# Mutating a minibinder against a Band 7 protein

The target was a Band 7 domain-containing protein from Arenimonas, possibly a single domain of it: MNISALLPDASSPLSTLSWLTGLRRVADNTAVSVRRLGRFHRALGPGWHWTLPAVEQVGAPVALTGHRLHIGAADARAELYYQILDPAQVGPDLDVVDDFVAAEAAAALANLPAHRRTDELLKEAVNLRLAGHGVRAIRCRLTA

The starting design was a 64-residue minibinder: DPDEERAFYRFVVERVAEFRAQGYSVEEIKDKARSAVFDLFEAQGNPEDTSYAQQRLVDALVEA

Here is the predicted structure of the unmutated complex.
Amino acid sequence: MNISALLPDASSPLSTLSWLTGLRRVADNTAVSVRRLGRFHRALGPGWHWTLPAVEQVGAPVALTGHRLHIGAADARAELYYQILDPAQVGPDLDVVDDFVAAEAAAALANLPAHRRTDELLKEAVNLRLAGHGVRAIRCRLTA
Amino acid sequence: DPDEERAFYRFVVERVAEFRAQGYSVEEIKDKARSAVFDLFEAQGNPEDTSYAQQRLVDALVEA
């Protein structure tokens, strides 16, 4: 088979090489999960990595810049800003990290009594639940 | 842009030094520094633009 027939057009020469060699570049401010046999194996941060193209499946890019979420519990709503500090610690949830963080933040909000709902106490409660998961809430703002 | 990178570096170093002088723990200083960086970028229009490298620099400066 002619190697030039396997290459995409000139607009993506490095991604073509990664298909053939297992050499892979992860773009700045992104991370990807790597799975083997459907199971989470590792996370790749920005930079160059070797993968095993026959056995490793690389997930979609996840932004490492700030994430903004709108969360709600029964009688309250909040805006949450968070960042991924260590994609490896996020682990299997990396591909659904917004859903993971939103669920933990909603639970934290639901467990705060109404007289103790402040931006700082919500942030503390969210971060207690997120501890050890490679993400951190940086700002919470109660909106309703 | 090297001037913006240097200004960001100086901002973080100064904030970390202030928090250390107040006697906060390493983890508290990290949280306060991340919040200060959030305020910096929010004043400039978009806190979501904080890069992963900038975040890693904050943590590294606190641990030094």
């Amino acid at each position: 088979m002619n190697i030039s027939a396997l290459l995409p057009d000139a607009s993506s020469p490095l991604s073509t090489l990664s298909w053939l060699t297992g050499l892979r570049r992860v773009a700045d401010n992104t991370a990807v999960s790597v799975r083997r046999l459907g199971r989470f194996h590792r996370a790749l941060g920005p930079g160059w990595h070797w993968t095993l193209p026959a056995v490793e499946q690389v997930g979609a890019p996840v932004a490492l810049t700030g994430h903004r979420l709108h969360i709600g519990a029964a009688d309250a709503r909040a805006e949450l800003y968070y960042q991924i500090l260590d994609p490896a610690q996020v682990g299997p949830d990396l591909d659904v990290v917004d859903d993971f963080v939103a669920a933990e933040a909603a639970a934290a909000l639901a467990n705060l009594p109404a007289h103790r709902r402040t931006d700082e106490l919500l942030k503390e409660a969210v971060n207690l639940r997120l501890a050890g998961h490679g993400v951190r809430a940086i700002r919470c703002r109660l909106t309703a | 842009d090297p001037d913006e990178e240097r200004a960001f570096y100086r901002f973080v170093v100064e904030r970390v030094a202030e928090f250390r002088a107040q006697g906060y723990s390493v983890e508290e200083i990290k949280d306060k520094a991340r919040s200060a960086v959030f305020d910096l970028f929010e004043a400039q229009g978009n806190p979501e633009d904080t890069s992963y490298a900038q975040q890693r620099l904050v943590d590294a400066l606190v641990e030094a």

The site lay mostly on target strands, where arginines R68, R136, R139 and R141 accompanied Y81, Q83 and I138. The binder met these strands and nearby loops with its second helix, its third helix and the loop between them. All structures and binding outcomes here are predictions, with no laboratory measurements behind them.

## S51N

Binder loop residue S51 only grazed the target's N29, T65 and Q83. Asparagine was predicted to be harmful. It packed against N29, but binder Y52 lost its hydrogen bond to the target's L85 backbone and binder F38 left target R141, perhaps outweighing the new contact.

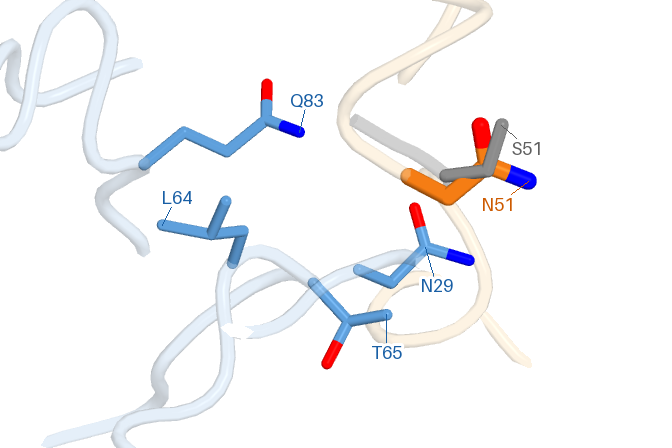
S51N, with the old side chain gray, the new one orange, and target N29, L64, T65 and Q83 blue. These views use one predicted model apiece and draw its polar contacts as dashes; only those that persist from model to model count as bonds in the text.

## F38Q

On the binder's second helix, F38 rested against target Y81, I138, R139 and R141. Glutamine brought a large predicted loss. The complex could not be modelled reliably, but a smaller, polar side chain probably could not replace the ring's broad packing surface.

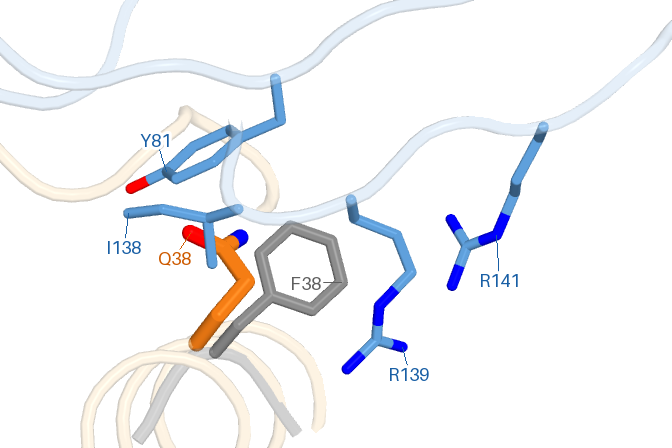
F38Q overlaid on the earlier pose, with target Y81, I138, R139 and R141.

## T50Y/Q55I

The backbone of binder loop residue T50 hydrogen-bonded to target Q83, as did Q55 on the third helix. This mutant was predicted to bind worse. Both replacements packed against Q83 without those bonds, and binder E48 lost its backbone bond to target G66, suggesting a less well seated loop.

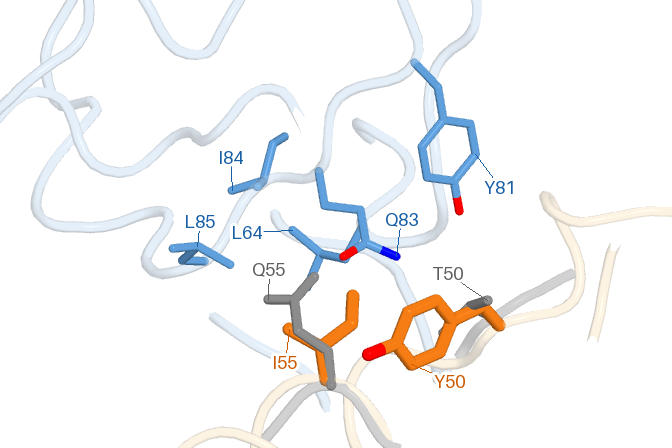
T50Y/Q55I near target Y81, Q83 and L85.

## E42Y/Q55A

E42, on the binder's second helix, formed a salt bridge with target R141, while Q55 bonded to target Q83. The pair was expected to hurt badly. No dependable pose emerged; losing either polar interaction could have been responsible.

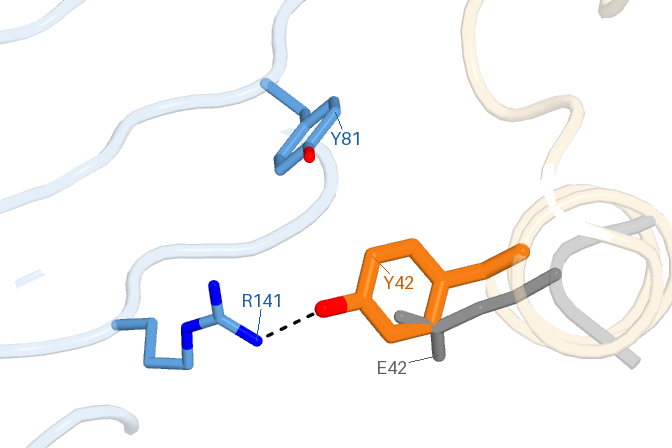
E42Y beside target Y81 and R141.

## S51N/Q55F

This mutant changed the binder's lightly engaged S51 together with Q55, the partner of target Q83. Predicted binding was about unchanged. N51 packed against target N29 and T65, and F55 against Q83, L85 and I138. Since S51N alone was a predicted loss, the ring's hydrophobic contacts may have compensated. Neither mutation was kept.

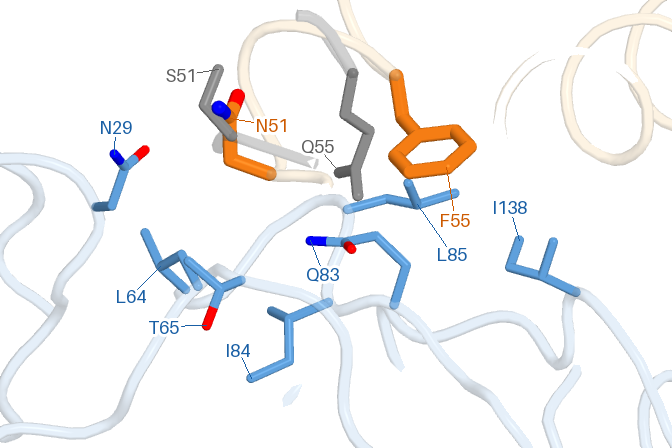
S51N/Q55F with target N29, T65, Q83, L85 and I138.

## S35L/E48R

S35, on the binder's second helix, hydrogen-bonded to target R139. In the loop, E48 made a salt bridge with target R68 and a backbone bond with G66. The mutant was predicted to bind far worse, and its placement was uncertain. Leucine's side chain cannot hydrogen-bond, and arginine may have repelled R68.

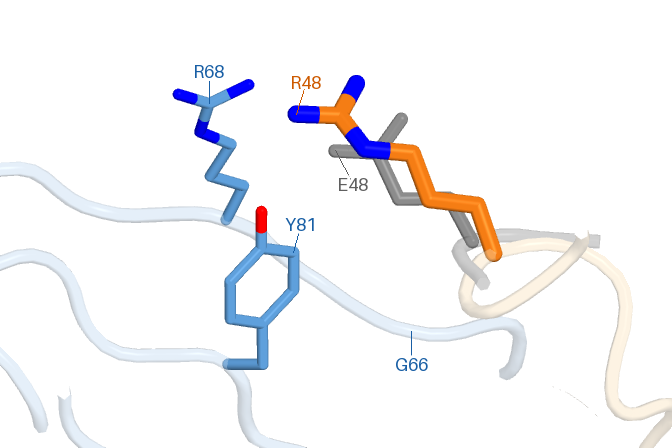
E48R near target G66, R68 and Y81.

## S35Y

Here only binder S35, the hydrogen-bond partner of target R139, changed. Tyrosine was predicted to be very harmful. It lay against target I138 and R139 without serine's bonds, suggesting that bulk was a poor substitute for a polar interaction.

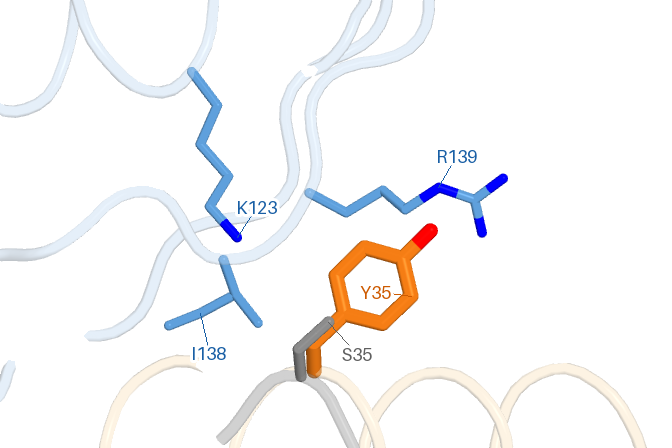
S35Y beside target K123, I138 and R139.

## E48D/R56E

Binder E48 touched target G66, R68 and Y81, while R56, on the third helix, bonded to the target's L85 backbone. The result was a predicted loss. D48 retained only the R68 salt bridge, and E56 found no stable partner. Shorter reach at 48 or reversed charge at 56 could explain it.

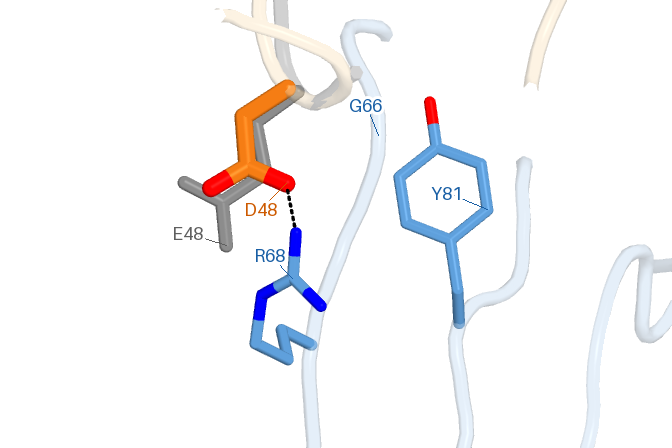
E48D with target G66, R68 and Y81.

## E42R/A53L

Binder E42 paired with target R141, whereas A53, on the third helix, just brushed target N29. Together the mutations were expected to hurt greatly. No trustworthy pose resulted. Repulsion between R42 and R141 was plausible, though this mutant could not separate it from the leucine's effect.

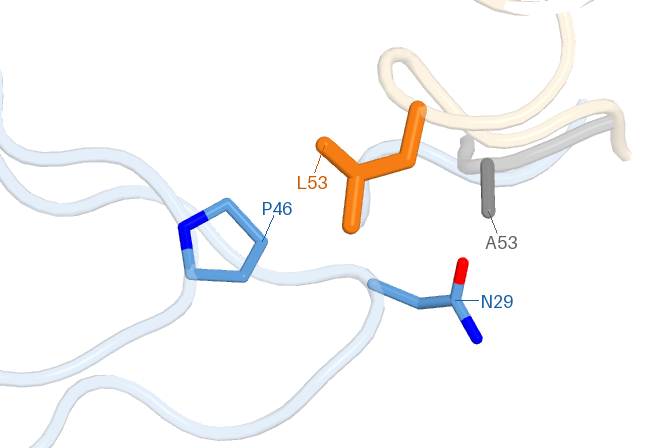
A53L overlaid on the earlier pose, near target N29 and P46.

## T50R

Binder T50 held target Q83 through its backbone. With arginine there, the design was predicted to bind much worse and could not be placed with confidence. A long, positive side chain may have been hard to accommodate against this arginine-rich surface.

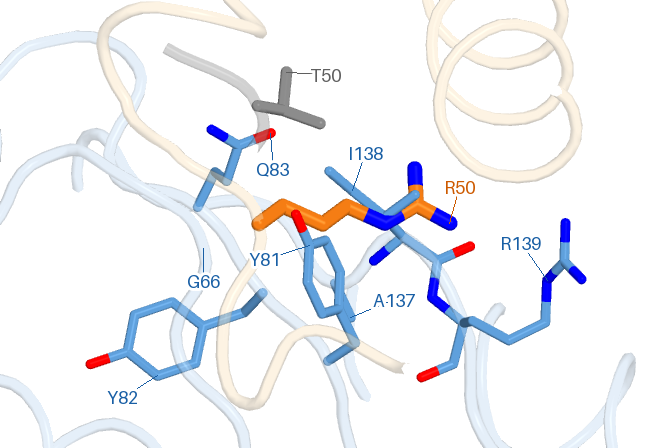
T50R superimposed on the earlier pose, among target Y81, Q83, I138 and R139.

## D39P/E48D

D39, on the binder's second helix, formed a salt bridge with target R139, as E48 did with target R68. A large predicted loss followed, with no reliable model of the complex. Proline removed a charge and may have distorted the helix, although E48D could also have contributed.

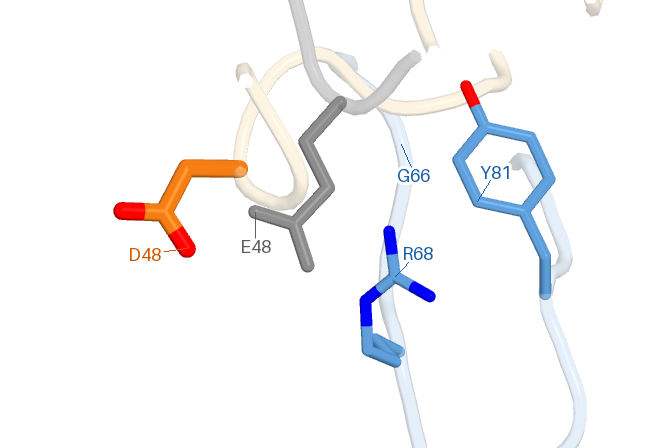
E48D overlaid on the earlier pose, with target G66, R68 and Y81.

## D31Q/R34W

On the binder's second helix, D31 paired with target R136, while R34 sat near that same positive charge and packed against target I138. The mutations were predicted to be harmful. W34 contacted target Q83, R136 and I138, but Q31 hardly touched anything, and binder T50 and Q55 lost their bonds to Q83. Added packing apparently did not repay the polar losses.

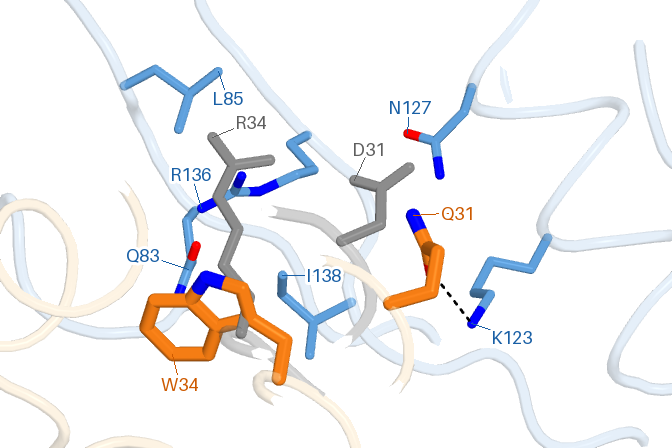
D31Q/R34W among target Q83, K123, R136 and I138.

## Y52L/R56L

On the binder's third helix, Y52 nestled against target P46, L64, L85 and P87, and both it and R56 bonded to the L85 backbone. The double leucine mutant was predicted to bind far worse. Its pose was unresolved, but leucines probably supplied neither the ring's coverage nor the polar contacts.

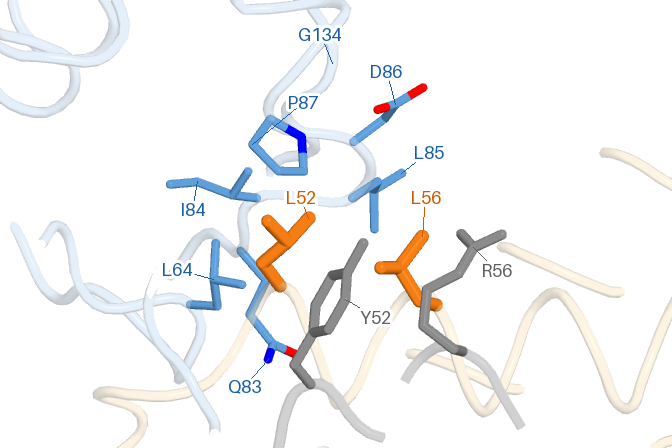
Y52L/R56L superimposed on the earlier pose, near target L64, L85 and P87.

## A53L

Binder A53, in faint contact with target N29, was now changed alone. Leucine was expected to hurt severely, and it left no credible pose. Alanine's sparse contacts did not explain this. The result did mean that the predicted loss for E42R/A53L need not have come from charge reversal.

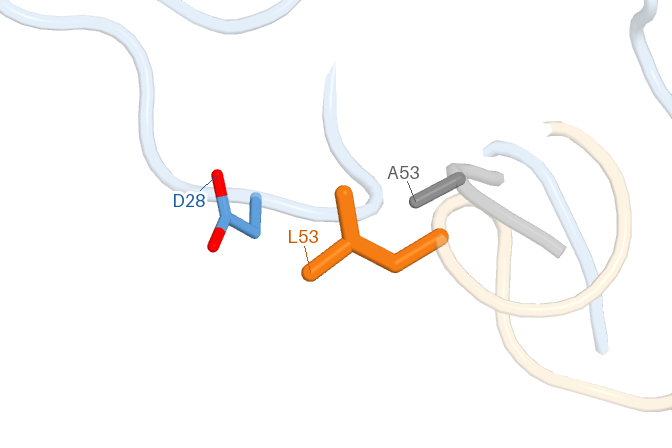
A53L beside target D28.

## S35E/T50V

Binder S35 hydrogen-bonded to target R139, and the T50 backbone to target Q83. This pair brought a large predicted gain and replaced the starting sequence as the best design so far. E35 formed salt bridges with target K123 and R139 and packed against I138, while V50 made only glancing contacts. Unlike tyrosine, glutamate replaced serine's bonds with charge pairing, a plausible source of the gain, though neither mutation was tested alone.

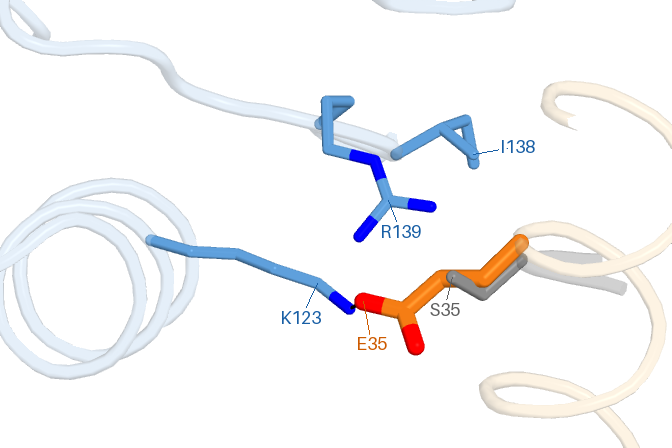
S35E with target K123, I138 and R139.

## E48L

In the S35E/T50V design, binder E48 touched target G66 and R68 and bonded to their backbones, but no longer made its salt bridge. Leucine was predicted to be helpful and was kept. L48 preserved the G66 backbone bond and packed against target G66, H67, R68 and Y81, while binder Q55 regained a bond to target Q83. Packing seemed to matter more here than negative charge.

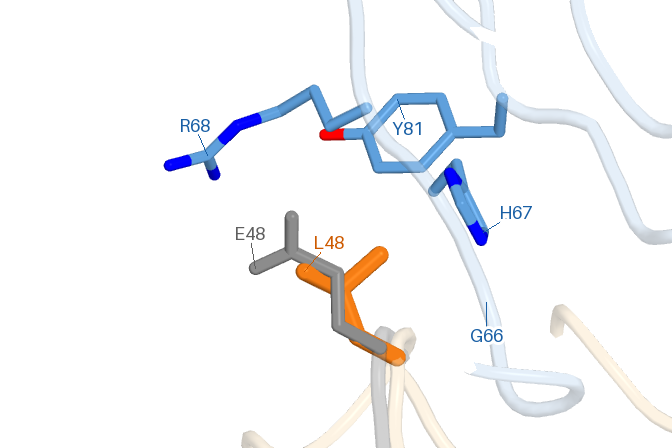
E48L against target G66, H67, R68 and Y81.

## S35E/E48L/T50V and what the target wants

The best design overall had a confidently modelled interface and was predicted to bind far better than the start: DPDEERAFYRFVVERVAEFRAQGYSVEEIKDKAREAVFDLFEAQGNPLDVSYAQQRLVDALVEA

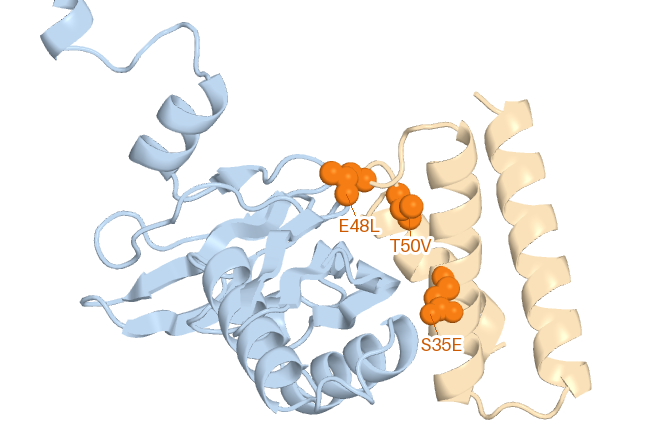
The final complex, with the target pale blue, the binder pale orange, and the S35E, E48L and T50V side chains as orange spheres.

The predictions favored an acidic face on the binder's second helix: D31 for target R136, E35 for K123 and R139, D39 for R139, and E42 for R141. Amid those charges, they favored aromatic F38 against target Y81 and I138.

In the binder's loop, the preferred combination was leucine at 48 and compact valine at 50, whose backbones bonded to target G66 and Q83 in the final model. On the third helix, Y52 covered a hydrophobic patch and Q55 bonded to Q83, although neither was mutated alone and phenylalanine at 55 was tolerated alongside S51N.

The predictions argued against glutamine at binder position 38, tyrosine at 35, arginine at 50, leucine at 53 and a lone asparagine at 51. Paired mutations suggested, less firmly, also avoiding proline in the second helix and the removal of its acidic side chains.